# Shaping a minibinder against a CinA domain

A tryptophan, the bulkiest of the amino acids, marked one end of the site on our target, a CinA C-terminal domain-containing protein from a Planctomycetaceae bacterium. We began with a 69-residue minibinder. All the structures here were predicted, and every change in binding was a computer model's judgment of those interfaces, never a measurement.

The target: MSLSQQAEIVARMLRETNTRVVFAESCTAGLASATLATQPGISEFHCGGVNVYRNATKSAYLDIAPETLKQFGAVSSQVTEAMALSVLEKTPEANIAGAITGFLGPGDEASQDGQYFLSFAQHPGELQKRNLVRVKTWACQCRLQGRIQRQQEVAEQVLVTLANTLSRPRDAD

The starting binder: MKETEVVIGDPEPESEEELTEFFENHPNHEILFRLAMRYAKKNEKDLSEDEKLALRAIKKARKRRKKRR

Modelled complex:
Amino acid sequence: MSLSQQAEIVARMLRETNTRVVFAESCTAGLASATLATQPGISEFHCGGVNVYRNATKSAYLDIAPETLKQFGAVSSQVTEAMALSVLEKTPEANIAGAITGFLGPGDEASQDGQYFLSFAQHPGELQKRNLVRVKTWACQCRLQGRIQRQQEVAEQVLVTLANTLSRPRDAD
Amino acid sequence: MKETEVVIGDPEPESEEELTEFFENHPNHEILFRLAMRYAKKNEKDLSEDEKLALRAIKKARKRRKKRR
Repeated sequence: MSLSQQAEIVARMLRETNTRVVFAESCTAGLASATLATQPGISEFHCGGVNVYRNATKSAYLDIAPETLKQFGAVSSQVTEAMALSVLEKTPEANIAGAITGFLGPGDEASQDGQYFLSFAQHPGELQKRNLVRVKTWACQCRLQGRIQRQQEVAEQVLVTLANTLSRPRDAD
Repeated sequence: MKETEVVIGDPEPESEEELTEFFENHPNHEILFRLAMRYAKKNEKDLSEDEKLALRAIKKARKRRKKRR
């Protein structure tokens, strides 16, 4: 499924669930947010986001502690989770926040090449019974090679995971 | 994909002490606490028993972390 087709699905689901999303992107550099923004009528549900490509911008824009970045590295479940939580906290109108870090490569560390992390943090908003925050984080590996192909693959996975989160909340069963 | 989940207010039964230790040792405990306080305050009359337990646990965890300084 193409990025464009996935964005159409997400846009429909955001509207159907009356959900507002915000993004914190590192390696995708705004590609997930920009792809979603192509959809007609999305401005009611797309809260925007931040591109925090460097550790300094993660700290400056999202208040990610330098100690956390030093301890876990930028491409980690801990930092990605912190990015999703922070951008959610800073965006009161948003119901859900998505964050992404990863090594698109080619990198010097073969064991980390193509590793990425996704995190989605949400609070119940007006339409849900839950009154507190929920966050999930995934450790993932790129299937494709090539930096451009991986960036597109990862951005697509952000949108796929957002769609799955919207269709299957914890209470879906 | 391998997932890790943090759910505040999930109805799953857990002892208050186990949940307190989970939050106390969580690398993102501070922001989880701030978000929990914000949303608990907005919905204080509608909190379930599981949500109240989670809220007590994260408050206790924060106190324990402050003492560890």

That tryptophan was W138, on a target strand that paired with the binder's first strand through backbone hydrogen bonds. Nearby, the binder's second helix and the loop before it lay against a target helix bearing Q78, E81, L85 and E89. Throughout, residues numbered up to 69 belong to the binder, and higher numbers to the target. Each mutant was made from, and compared with, the best design so far, which we called the parent.

## M1->Q + E5->F + D10->E

This triple mutant underperformed badly in silico. The binder's M1 had rested against target W138 and C140, while E5 had formed a salt bridge with R134 and leaned on K136. Neither replacement kept a steady contact, although E10 preserved the aspartate's bridge to R134. Helix residues I31 and R34 also shifted their contacts. The losses at positions 1 and 5 were the likeliest causes, but their shares could not be separated.

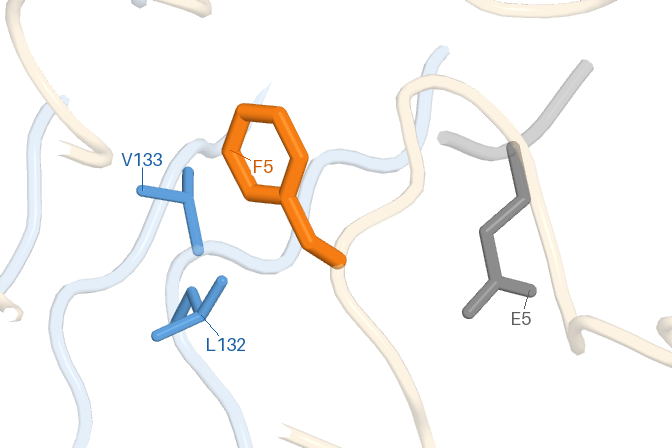
E5->F near target L132 and V133, with the old binder laid onto the new pose, the old side chain gray, the new one orange and target residues blue. Only one of the repeated predictions is pictured each time, with dashes for its possible hydrogen bonds; a bond that most other predictions lack is treated as absent in the text.

## E5->Y

Tyrosine at this strand position brought a predicted loss. The ring still lay against target K136, but the salt bridge to R134 was gone. Both aromatic replacements had now given up that bridge, suggesting that a negative charge suited this spot between two basic residues better than a ring did.

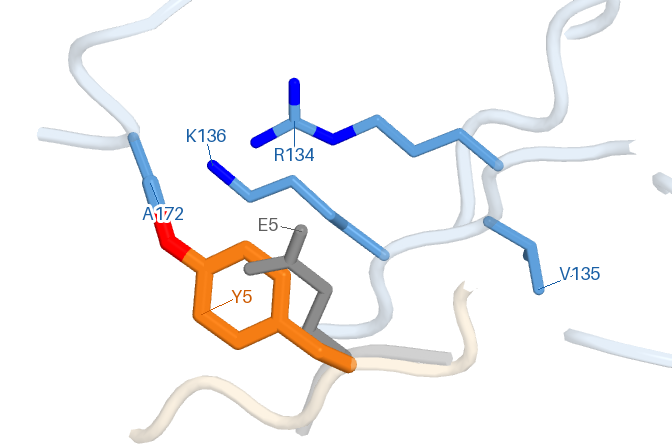
E5->Y with target R134, V135 and K136.

## L35->R

With arginine here, the predicted loss was large, and the model could no longer place the binder reliably. From the second helix, L35 had nestled against target L85, E89 and V133. An acid was within reach, but two of those neighbors were hydrophobic, and burying a long, charged side chain among them was probably too costly.

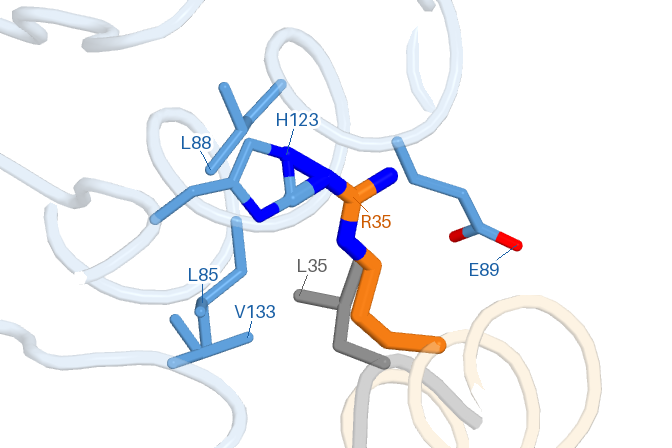
L35->R among target L85, L88, E89, H123 and V133.

## K2->P + E3->I + I8->V

Together, these substitutions outperformed the parent in silico. K2 had made a backbone hydrogen bond to target A139. Proline, which has no amide hydrogen to donate, instead settled against K136 and W138. E3 had bridged to K136 and touched W138, whereas I3 contacted F117, W138 and A139 and made a backbone bond to T137.

Further along, V8 kept the isoleucine's contacts with L132 and V133 and added a backbone bond to L132. The binder's H26 also gained a hydrogen bond to target E81. Better hydrophobic cover around the tryptophan was a plausible explanation, though no single substitution could claim the credit. All three were carried forward.

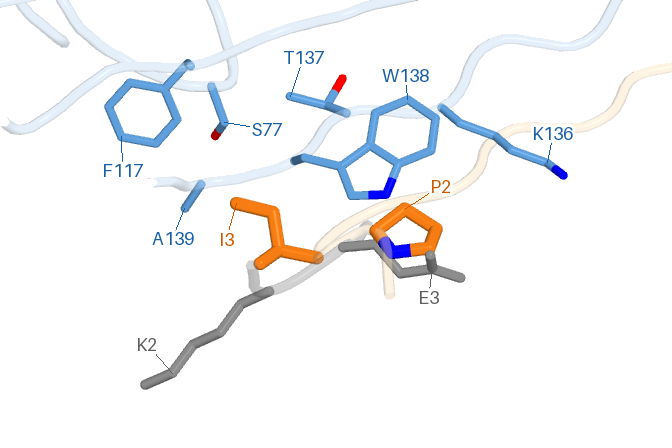
E3->I and K2->P around target F117, K136, T137, W138 and A139.

## P27->L

The leucine mutant underperformed the new parent by a wide margin in silico. P27, in the loop before the second helix, had sat against target F72 and Q78, and without it no dependable binding pose emerged. Leucine is hydrophobic too, so the proline's compact shape or its restraint on the backbone may have been what mattered.

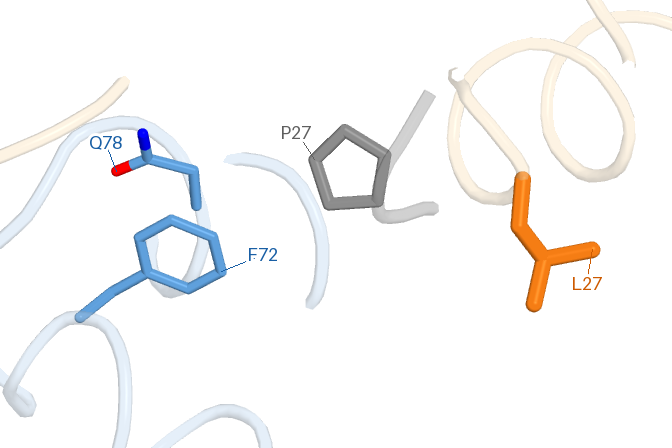
P27->L beside target F72 and Q78, with the mutant laid onto the parent's pose.

## D10->N

Replacing the acid with its amide left predicted binding essentially unchanged. In this parent, D10 of the binder's loop lay against target R130 and N131, and its salt bridge now went to R130. Asparagine only grazed those two residues. That bridge was apparently worth little overall, perhaps because water competes well for charges on a loop. The parent was retained.

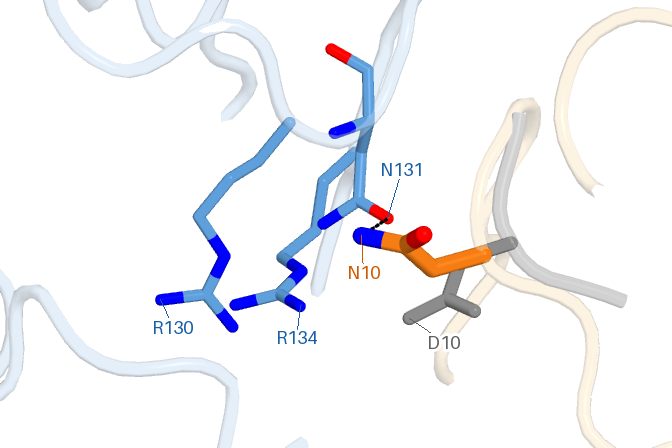
D10->N near target R130, N131 and R134.

## Y39->K + A40->R + L55->I

A large predicted loss followed this combination. In the parent, Y39 had covered target H123, L132 and V133, A40 had just brushed L132, and L55 had reached that same leucine from the third helix. The mutant's placement was too uncertain to read contacts from. Two new positive charges may have been unwelcome on this largely nonpolar patch, but the reshaped side chain at 55 could also have contributed.

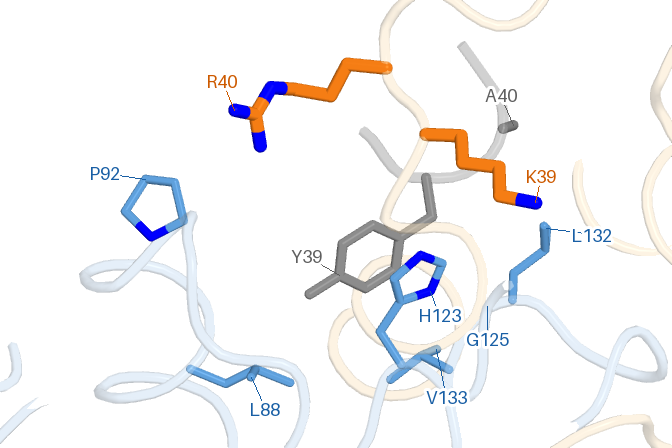
Y39->K and A40->R near target H123, L132 and V133, with the mutant superimposed on the parent's pose.

## I3->T + E12->K + P27->M

This mutant fell far short of the parent in silico, and its docking became uncertain. Threonine put a smaller, polar group where I3 had met target F117, W138 and A139. Methionine removed the proline beside F72 and Q78, while E12 had had no lasting contact to lose. The earlier leucine result made position 27 a suspect, without clearing the other two substitutions.

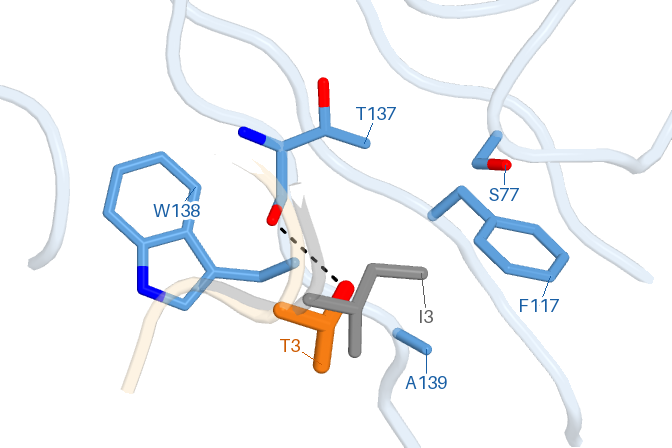
I3->T near target F117, T137, W138 and A139.

## D10->G

Glycine produced a predicted gain. It gave up the aspartate's salt bridge to target R130 and made only glancing contact with R130 and N131, while the binder's A40 came to rest more firmly against L132. Those contacts did not fully explain the result. Asparagine had also removed the charge, without benefit, so glycine's small size or backbone freedom may have let the loop settle more comfortably. This mutant became the parent.

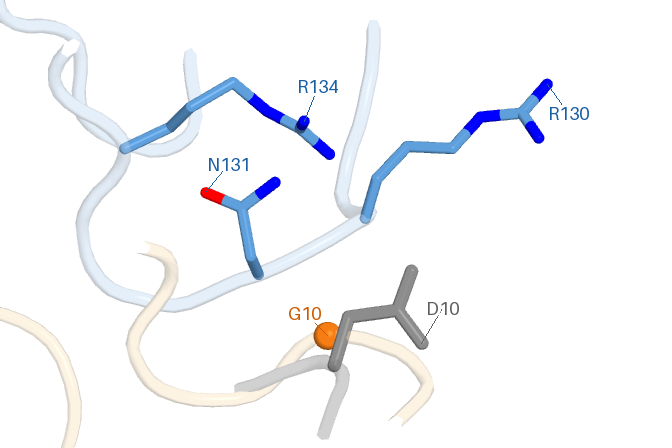
D10->G near target R130, N131 and R134.

## T4->S + V6->I + L35->V

These three conservative substitutions came out level with the parent in silico and were not kept. S4 preserved the backbone bond to target T137, and I6 preserved both the backbone bond and the side-chain contact with V135. V35 still reached L85, E89 and V133, although the binder's Y39 lost touch with V133. Strand pairing runs through main-chain atoms, which probably explained why it survived.

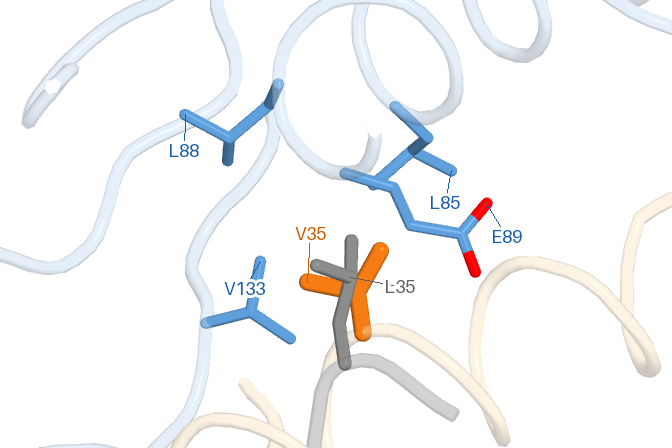
L35->V among target L85, L88, E89 and V133.

## G10->Y + R34->Y + A40->E

Here the model returned a steep predicted loss, with no trustworthy arrangement of the complex. Tyrosine put bulk where G10 had skimmed target R130 and N131. The second tyrosine removed the charge with which R34 had bridged to E89, and glutamate placed an acid where A40 had met the hydrophobic L132. Any of these could have done harm, and none was tested alone.

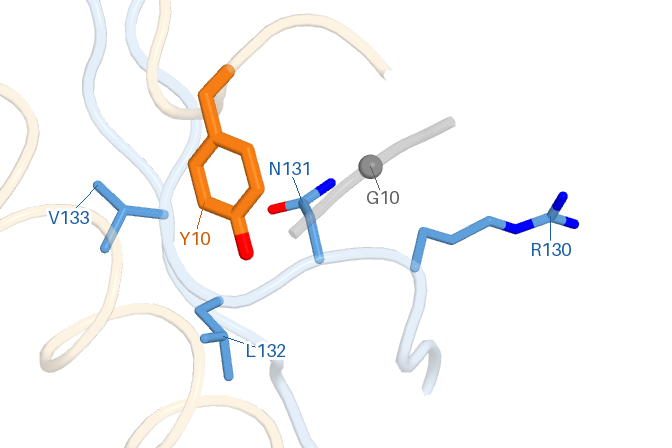
G10->Y near target R130, N131, L132 and V133, with the mutant overlaid on the parent's pose.

## E51->D

Shortening this acid in the third helix yielded neither a predicted gain nor a loss. Like the glutamate, D51 lay against target L132. The binder's A40 lost its contact with that leucine at no evident cost, which cautioned against crediting that contact for the earlier glycine result. The parent kept E51.

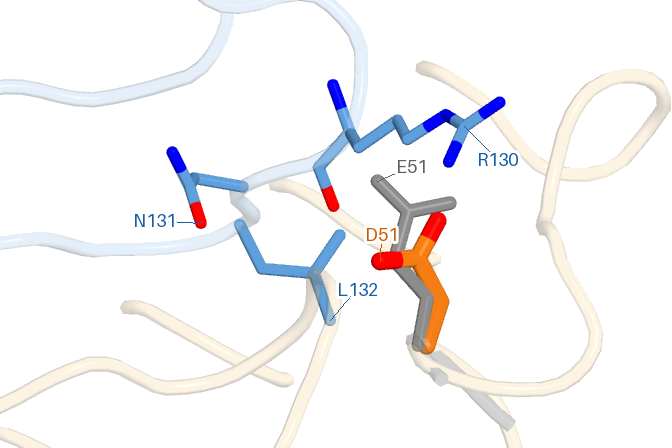
E51->D near target R130, N131 and L132.

## V6->I

On its own, this substitution matched the parent in silico. Isoleucine made the same backbone bond and side-chain contact with target V135 as valine had. Both are beta-branched, hydrophobic and well suited to strands, and the extra carbon seemed to add nothing. Valine stayed.

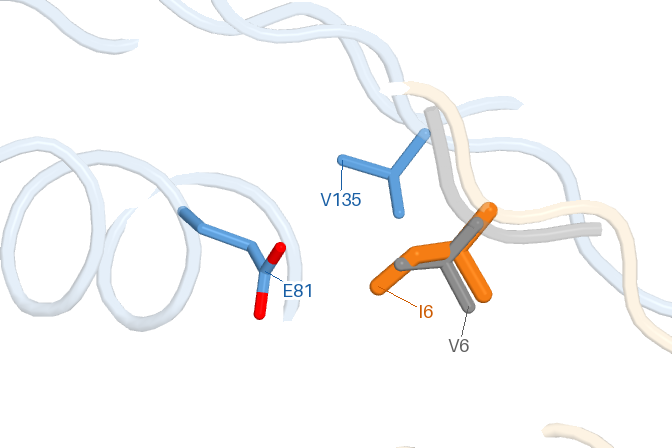
V6->I with target E81 and V135.

## L35->V

Predicted binding also held steady with valine alone at position 35. The shorter side chain kept target E89 and V133 but no longer reached L85, and the binder's Y39 again slipped off V133. Set beside the arginine mutant, this suggested that staying nonpolar mattered more here than filling the whole space. The parent retained its leucine.

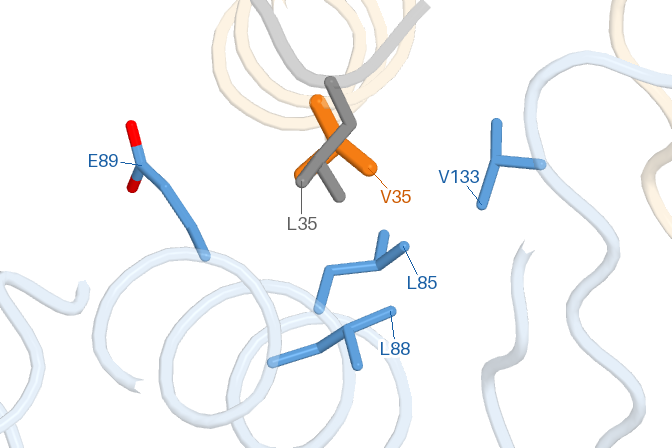
L35->V on its own, beside target L85, L88, E89 and V133.

## L32->T

The threonine mutant underperformed severely in silico, leaving the binder's position unresolved. L32 had reached from the second helix to target L85. Threonine is shorter, polar and less comfortable in a helix, so it may have weakened the hydrophobic contact, the helix itself, or both.

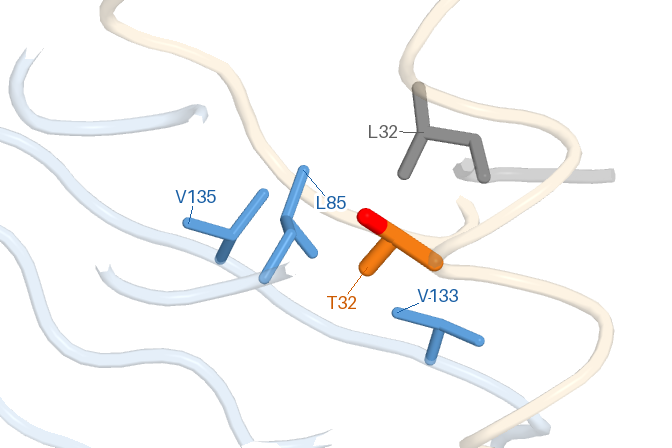
L32->T near target L85, V133 and V135, with the mutant placed on the parent's pose.

## R38->K

Exchanging one basic residue for another made no appreciable difference in silico. R38 had lain against target E89 and donated a hydrogen bond to its backbone. Lysine kept the bond but lost the packing, so a long hydrogen-bond donor appeared sufficient. The substitution was not carried forward.

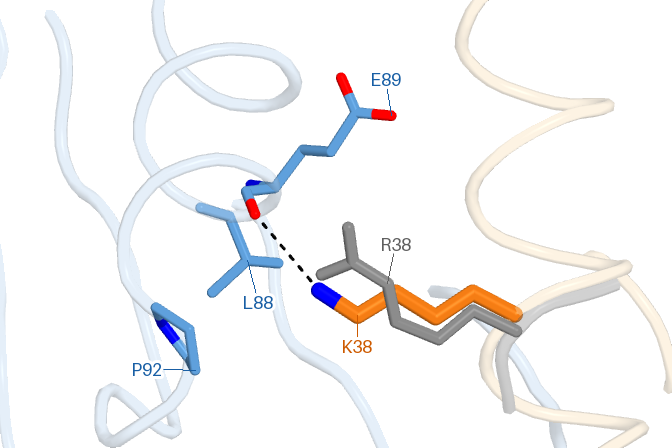
R38->K near target L88, E89 and P92.

## The final design

The best design overall carried K2->P + E3->I + I8->V + D10->G. It far outperformed the starting binder in silico, and its interface was predicted with confidence.

Its sequence: MPITEVVVGGPEPESEEELTEFFENHPNHEILFRLAMRYAKKNEKDLSEDEKLALRAIKKARKRRKKRR

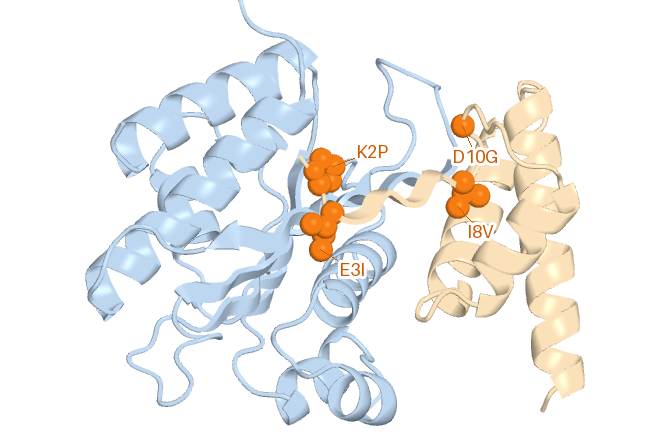
The whole final complex, with the target pale blue, the binder pale orange and side chains that differ from the start as orange spheres.

## What this target wanted from a binder

The predictions favored a binder strand paired by its backbone with target L132 through T137. As a set, P2 and I3 near the target's W138 and V8 near L132 did well. Position 5 preferred an acid facing R134, position 6 accepted valine or isoleucine, and position 10 did best as glycine.

Along the target helix, they favored P27 against F72 and Q78, leucine at 32 against L85, and leucine or valine at 35 near V133. Arginine or lysine at 38 could bond to the backbone of E89. The best design also kept H26 and N28 bonded to E81, I31 against L85, R34 bridged to E89, and Y39, A40 and L55 around L132, though none of these was tested singly.

The clearest things to avoid were an aromatic ring at 5, loss of the proline at 27, a small polar residue at 32 and a long, charged one at 35. New charges near the target's L132 were also suspect, although they appeared only in combined mutants.